# Mutating a minibinder against a DUF4259 protein

Target, a DUF4259 domain-containing protein from Actinomycetes: MGAWDFGPFDNDSAADWCGDLQDAEPARRVELIRDTLTAVLHEGEYLDSHEGSAAVAAAAVIASQLPSGSPLTSAYAPDFLTGGGTLDIPADLPALALRALDRVAGDDSEWRDLWEDGLPKALTALQPVREALRSAAG

Starting binder, 78 residues: TLEELKREYAEAYADFLRFMEENAEEFEAIYEARKAYREGGSDTVREVLARHAGVRREARRHRRRLREIAIRIRRAER

Computed backbone of the complex, before any changes:
Amino acid sequence: MGAWDFGPFDNDSAADWCGDLQDAEPARRVELIRDTLTAVLHEGEYLDSHEGSAAVAAAAVIASQLPSGSPLTSAYAPDFLTGGGTLDIPADLPALALRALDRVAGDDSEWRDLWEDGLPKALTALQPVREALRSAAG
Amino acid sequence: TLEELKREYAEAYADFLRFMEENAEEFEAIYEARKAYREGGSDTVREVLARHAGVRREARRHRRRLREIAIRIRRAER
Repeated sequence: MGAWDFGPFDNDSAADWCGDLQDAEPARRVELIRDTLTAVLHEGEYLDSHEGSAAVAAAAVIASQLPSGSPLTSAYAPDFLTGGGTLDIPADLPALALRALDRVAGDDSEWRDLWEDGLPKALTALQPVREALRSAAG
Repeated sequence: TLEELKREYAEAYADFLRFMEENAEEFEAIYEARKAYREGGSDTVREVLARHAGVRREARRHRRRLREIAIRIRRAER
């Protein structure tokens, strides 16, 4: 994971995933986001922190594109989004993202375990993301 | 085999170390920009990240390769 702060983009895994999203063909970006979220939900064993961090970043990206969310301001977020671009978020993605966040923050997750005493701050940083997603999921 | 996967990992890691040594000044610039950004301040981080986008992309390829091999090792150990 390689974290330097508690935000969804403040680690090497999230930054790498954002680079992959930036480099992906624009028409395939929503599918990359969906694949990222479904990968953590399909992990029946111990979820590594790279997949967990990527799903957290994907959830934050989704939230930023919703009326209930706020624009991305992190220097490590995808450049096309911080530069004014947008994504068309399918109606099912907010609920999918909430399920993915629950999996990442739950048991058998390296993302959760690596925070140690910092976990409350990491979970607090996700609350605006969760709130935006909940509003859109209905 | 597990032994072959471990050798593959060691080779990938040596490649990454060599890449980092060859680009040490760019990695240092990126590190210092991140440190300044975290410490409350520097709008220069976006410019530094953009300037070094090529090195960052290649570093990402190295990290992905190492991660993929590590997953295969964990599966082989089970």

The site had an acidic, largely helical stretch, including target Asp12, Asp16, Asp20 and Asp23, and loops carrying Trp4, Asp5, Glu45, Asp48 and Thr73 to Tyr76. Binder helix 1 met Trp4, Asp12, Ala75 and Tyr76. Helix 2 ran from the Tyr76 loop past the aspartates to target His50 and Asp48, and the binder's terminal Arg78 paired with Glu45.

All structures and outcomes were computed, with the effect of each change inferred from a modelled interface rather than measured. Each trial was compared with the parent, the best design up to that point.

## Trial 1

For the p.Arg34Lys, p.Arg67Tyr variant, predicted affinity fell relative to the parent. In helix 1, Arg34 had packed against target Trp4 and Tyr76 and formed a salt bridge with Asp12; lysine kept only Tyr76. In helix 2, Tyr67 still lay against target His50 but hydrogen-bonded to Asp48 instead. Binder Ile71 gained contact with Asp48, while Arg38, Val45 and Arg74 lost interactions. Lysine's shorter reach may have mattered, although neither mutation was isolated.

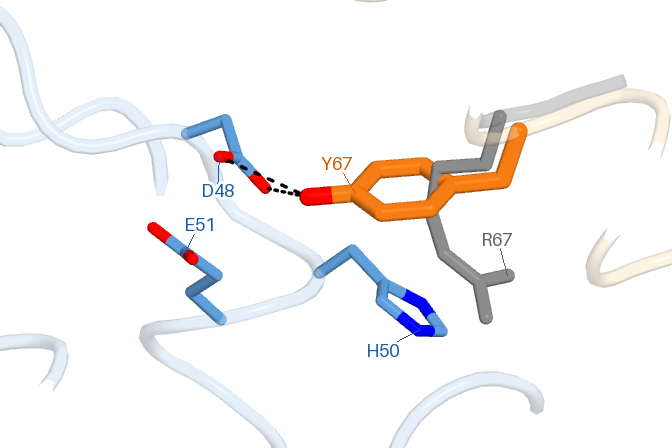
Binder p.Arg67Tyr with target Asp48, His50 and Glu51, showing the old side chain in gray, the new in orange and target residues in blue. Each close-up shows one of several predicted models, with close polar atoms joined by dashes; the text follows the consensus of the predictions, so the two can differ.

## Trial 2

Together, p.Arg34Ala and p.Arg46Ile made a much poorer predicted binder than the parent. No reliable placement emerged, so new contacts were unknown. Alanine could not replace Arg34's bridge to target Asp12, and isoleucine's side chain could not supply the hydrogen bond from Arg46, in helix 2, to the Thr73 backbone.

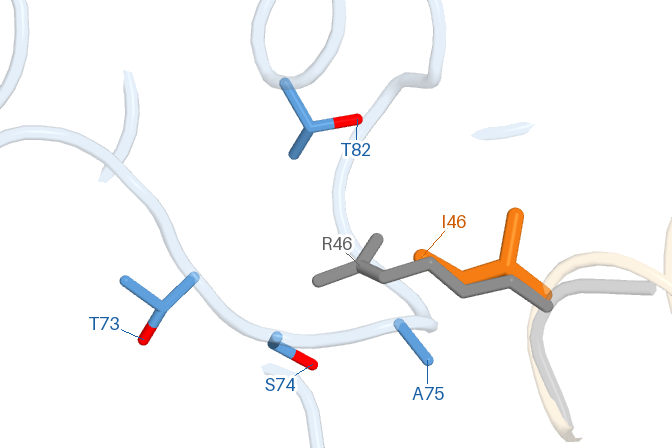
Binder p.Arg46Ile, overlaid on the parent's pose, with target Thr73, Ser74 and Ala75.

## Trial 3

With p.Arg57Asn, p.Arg60Lys and p.Arg67Gln, expected binding was far weaker than the parent's, and the binder's position was uncertain. In helix 2, Arg57 had paired with target Asp23, Arg60 with both Asp20 and Asp23, and Arg67 had hydrogen-bonded to target His50. Two positive charges disappeared, and lysine lacked the broad guanidinium group that helps arginine span two carboxylates.

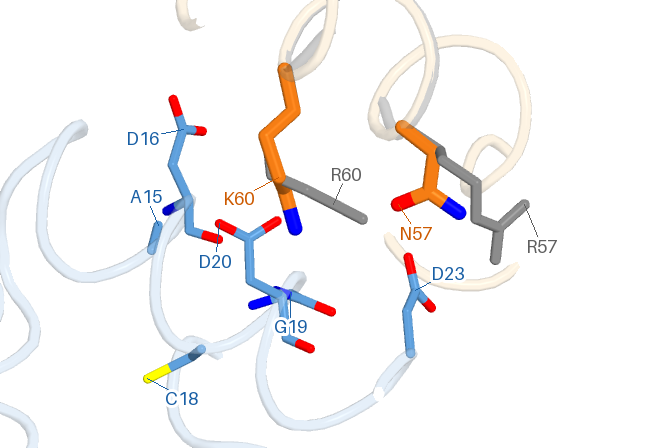
Binder p.Arg60Lys and p.Arg57Asn, overlaid on the parent's pose, with target Asp16, Gly19, Asp20 and Asp23.

## Trial 4

The p.Tyr37Asn, p.Leu49Lys, p.Arg67Ser variant was judged far worse than the parent in predicted binding. It gave no dependable pose. Binder Tyr37, in helix 1, and Leu49, in helix 2, had both rested against target Tyr76, with Tyr37 also hydrogen-bonding to the Ala75 backbone. Polar replacements probably suited this hydrophobic patch poorly, and Ser67 offered little reach toward target His50.

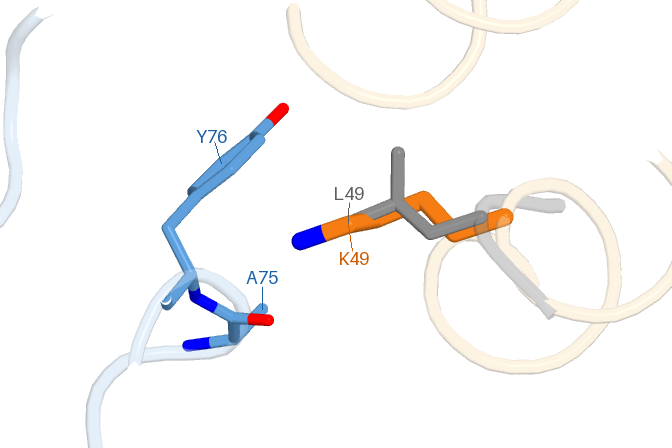
Binder p.Leu49Lys, overlaid on the parent's pose, with target Ala75 and Tyr76.

## Trial 5

The check on p.Arg60Gln with p.Arg64Tyr flagged predicted affinity as sharply down. The complex could not be modelled with confidence. Both helix 2 arginines had formed salt bridges with target Asp20, so the neutral replacements removed both of its charged partners, a plausible cause of the drop.

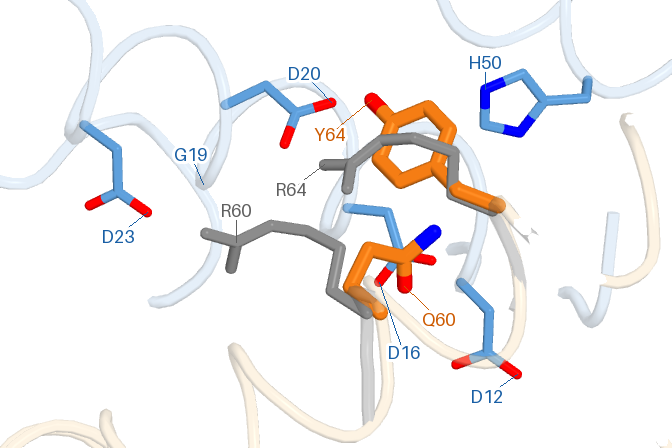
Binder p.Arg60Gln and p.Arg64Tyr, overlaid on the parent's pose, with target Asp16, Asp20 and Asp23.

## Trial 6

For p.Leu49Phe, p.Arg63Leu and p.Arg64His combined, predicted affinity fell steeply. The binding arrangement was unresolved. Leucine and a mostly neutral histidine were unlikely to replace the helix 2 salt bridges from Arg63 to target Asp16 and Arg64 to Asp20. Any effect of the larger Phe49 beside target Tyr76 could not be separated out.

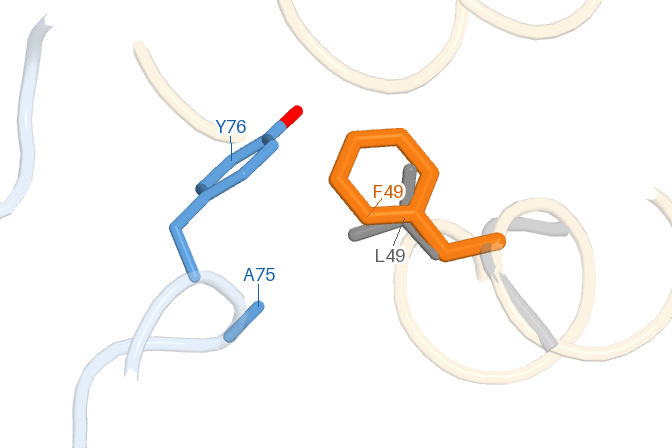
Binder p.Leu49Phe, overlaid on the parent's pose, with target Ala75 and Tyr76.

## Trial 7

Relative to the parent, p.Tyr37His, p.Arg38Leu and p.Arg60Phe made a much poorer predicted binder. Its placement was unreliable. In helix 1, Tyr37 had engaged target Ala75 and Tyr76, and Arg38 had hydrogen-bonded to the Trp4 backbone. Phenylalanine at 60 put a nonpolar ring where arginine had neutralized Asp20 and Asp23, probably a poor match.

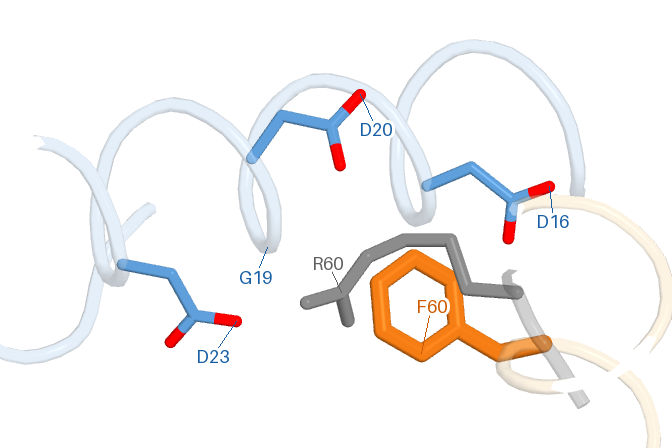
Binder p.Arg60Phe with target Asp16, Gly19, Asp20 and Asp23.

## Trial 8

With p.Phe19Tyr, p.Ser42Pro and p.Arg67Tyr, expected binding was stronger than the parent's. Position 19, in helix 1, made no consistent target contact before or after. Pro42 added packing against target Ala75 and may have stiffened the start of helix 2. Tyr67 stayed against target His50 without arginine's hydrogen bond.

Elsewhere, Arg38 moved from target Trp4 to Asp5 and Arg63 gained contact with Asp12, while Arg34 left Tyr76 and Tyr37 lost its backbone hydrogen bond. These mixed changes credited no single mutation, but Tyr67's presence here cast more suspicion on Lys34 in trial 1. This variant became the parent.

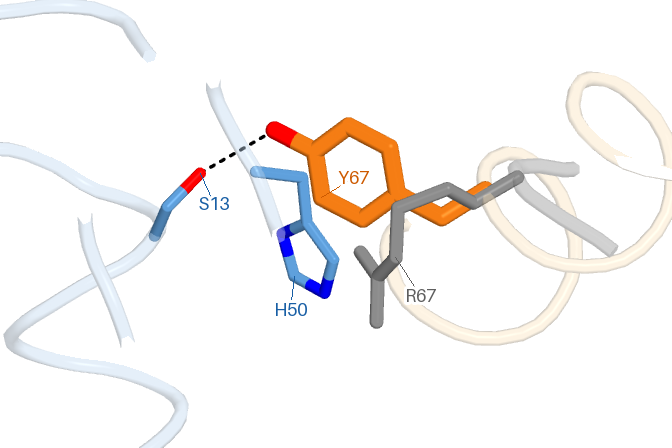
Binder p.Arg67Tyr with target Ser13 and His50.

## Trial 9

The p.Arg34Ser, p.Val45Leu, p.Arg57His variant was judged far worse in predicted binding. No trustworthy pose was found. Serine and histidine were poor stand-ins for the arginines paired with target Asp12 and Asp23. Val45, in helix 2, had only grazed target Ala75, and leucine's effect there remained unknown.

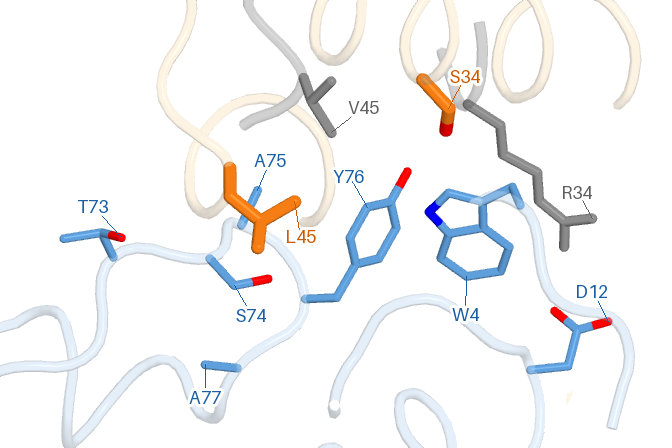
Binder p.Arg34Ser and p.Val45Leu, overlaid on the parent's pose, with target Trp4, Asp12, Ala75 and Tyr76.

## Trial 10

For p.Arg34Lys with p.Tyr37His, the predicted affinity flag pointed sharply down. Lys34 touched target Trp4 and Tyr76 but again missed the Asp12 salt bridge, suggesting that charge alone was insufficient. The smaller His37 lost tyrosine's packing against Tyr76 and found no lasting partner. Binder Arg38 also left Asp5.

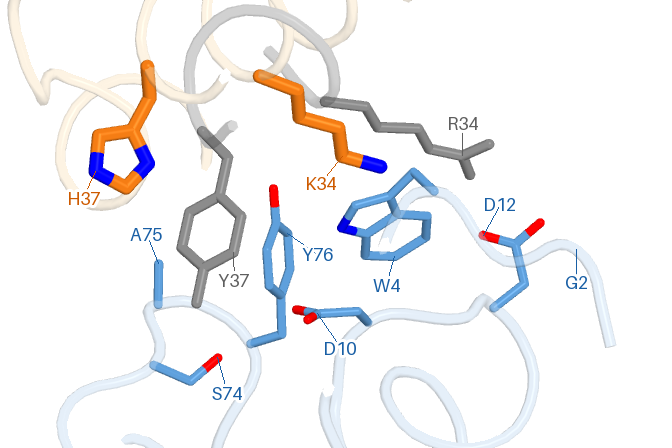
Binder p.Arg34Lys and p.Tyr37His with target Trp4, Asp12, Ala75 and Tyr76.

## Trial 11

For the p.Tyr37Lys, p.Tyr67Leu, p.Arg74His variant, predicted affinity dropped far below the parent's. Its docking was uncertain. The mutations removed the rings lying against target Tyr76 and His50, along with the helix 2 arginine paired with Asp48. Any of these losses could have contributed.

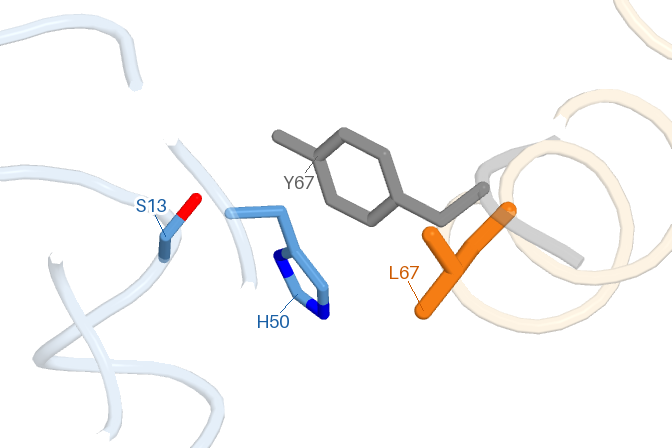
Binder p.Tyr67Leu, overlaid on the parent's pose, with target Ser13 and His50.

## Trial 12

Together, p.Lys35Met, p.Arg38His and p.Asp43Glu made a better predicted binder than the parent. Arg38 had only packed against target Asp5, whereas His38 hydrogen-bonded to it, perhaps because the shorter side chain placed a donor at a suitable distance. Binder Tyr37 regained its hydrogen bond to the Ala75 backbone. Positions 35, in helix 1, and 43, in helix 2, had no stable target contact in either design, although indirect effects remained possible. All three mutations were carried forward.

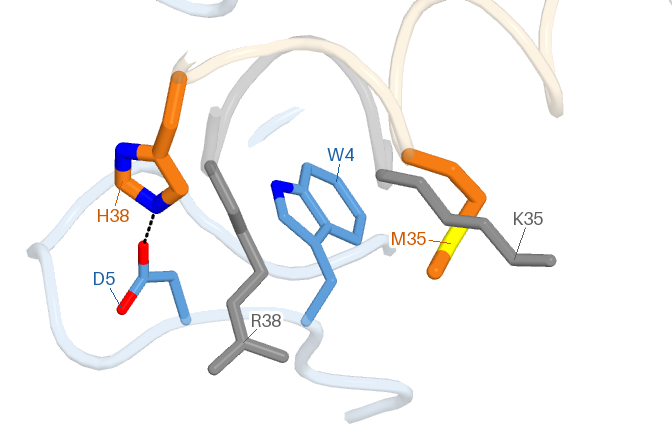
Binder p.Arg38His and p.Lys35Met with target Trp4 and Asp5.

## Trial 13

With p.Arg34Asn, p.Tyr37Phe and p.Leu49Phe, expected binding was much weaker than the parent's. Asn34 exchanged target Trp4 packing and the Asp12 salt bridge for a hydrogen bond to Tyr76. Phe37, lacking a hydroxyl, lost the bond to the Ala75 backbone. Both phenylalanines kept Tyr76 but lost Ala75, and binder Val45 lost both. Added contacts from binder His38, Arg57 and Arg60 apparently did not compensate.

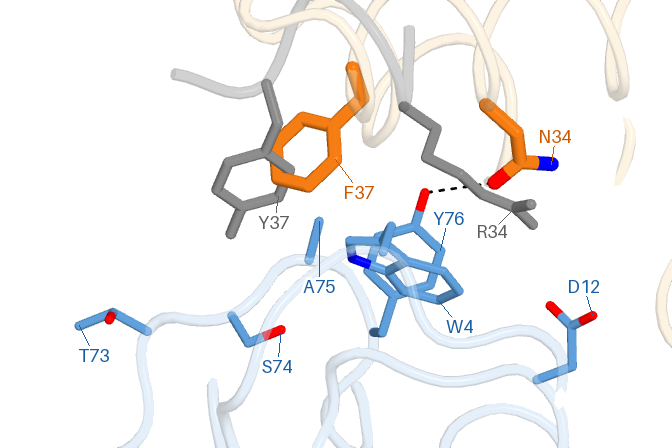
Binder p.Tyr37Phe and p.Arg34Asn with target Trp4, Asp12, Ala75 and Tyr76.

## Trial 14

The p.Arg34Asn, p.Arg46Phe, p.Tyr67His variant was judged far worse in predicted binding. Asn34 touched target Trp4 and hydrogen-bonded to Tyr76, but did not pair with Asp12. Phe46 preserved packing against Ala75 while losing the Thr73 backbone hydrogen bond, and His67 remained against target His50. Since packing largely survived, the missing polar interactions were the likelier explanation.

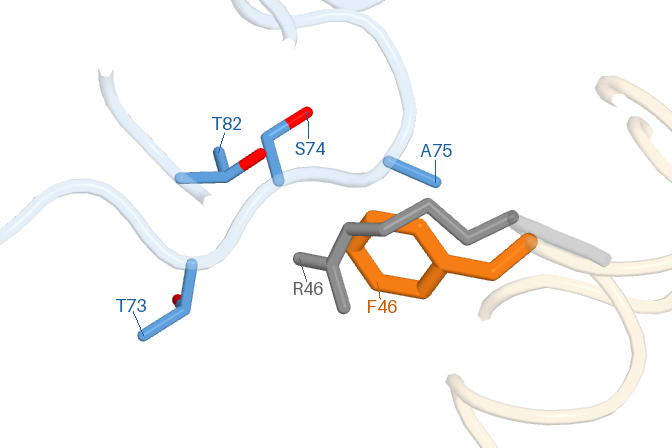
Binder p.Arg46Phe with target Thr73, Ser74 and Ala75.

## Trial 15

The check on p.Gly40Ile with p.Ala50His flagged predicted affinity as up. In helix 2, Ala50 had made no persistent contact, whereas binder His50 reached target Asp79, packing against it and forming a hydrogen bond. Arg46 added a bond to the Ser74 backbone, while Val45 lost Tyr76. Position 40 stayed out of steady contact, though replacing glycine may have stabilized helix 1. The Asp79 interaction was a plausible but unisolated source of the gain. This variant became the parent.

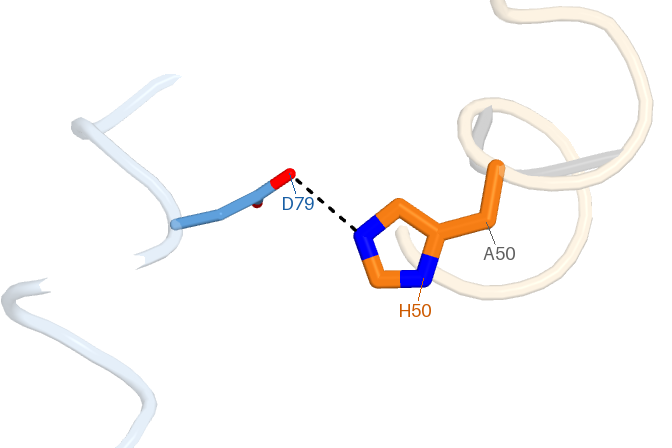
Binder p.Ala50His with target Asp79.

## Trial 16

For p.Tyr37His, p.Arg46Tyr and p.Tyr67Phe combined, predicted affinity fell steeply. No convincing pose emerged. In the parent, Tyr37 had hydrogen-bonded to the target Ala75 backbone, Arg46 to the Thr73 and Ser74 backbones, and Tyr67 to Asp48. Phenylalanine lacked the hydroxyl for that last bond, and the other two rings probably could not reproduce the original geometry.

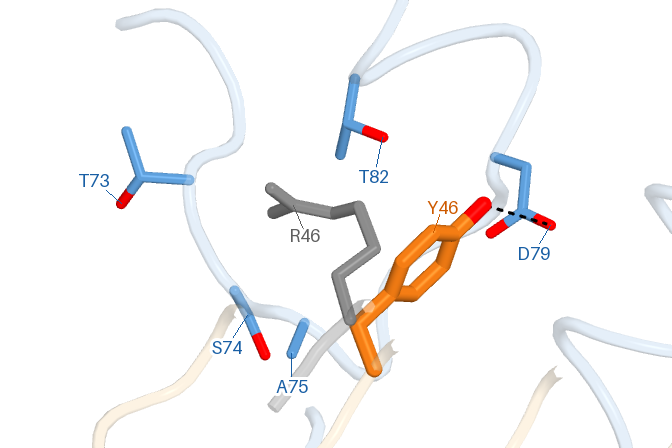
Binder p.Arg46Tyr, overlaid on the parent's pose, with target Thr73, Ser74, Ala75 and Asp79.

## The final design

The best design came from trial 15 and carried p.Phe19Tyr, p.Lys35Met, p.Arg38His, p.Gly40Ile, p.Ser42Pro, p.Asp43Glu, p.Ala50His and p.Arg67Tyr. Its predicted binding was far better than the starting binder's, and its interface was modelled with confidence.

Final sequence: TLEELKREYAEAYADFLRYMEENAEEFEAIYEARMAYHEIGPETVREVLHRHAGVRREARRHRRRLYEIAIRIRRAER

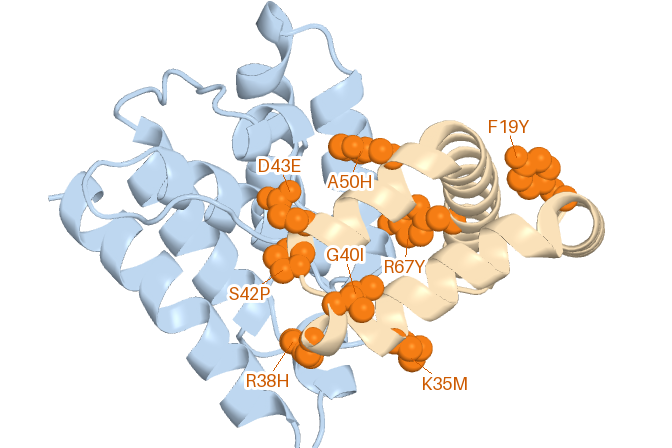
The final complex, with the target in pale blue, the binder in pale orange and side chains differing from the start as orange spheres.

## What the predictions favored

The predictions favored arginines facing the target's aspartates: Arg34 to Asp12, Arg63 to Asp16, Arg60 and Arg64 to Asp20, and Arg57 and Arg60 to Asp23. Binder Arg78 also retained its bridge to Glu45, though it was never varied.

The target's Thr73 to Tyr76 loop suited hydrophobic packing combined with backbone hydrogen bonds. Binder Tyr37 and Arg46 supplied both, with Val45 and Leu49 adding nonpolar surface. Around the edges, the best design used polar rings: binder His38 for target Asp5, binder His50 for target Asp79, and binder Tyr67 for target Asp48 and His50.

Because mutations always came in groups, support for any one position was indirect. Within that limit, the predictions argued against replacing Arg34 or Arg60, even with lysine, removing positive charge opposite the acidic helix, or exchanging Tyr37, Arg46 or Leu49 for any of the alternatives tried.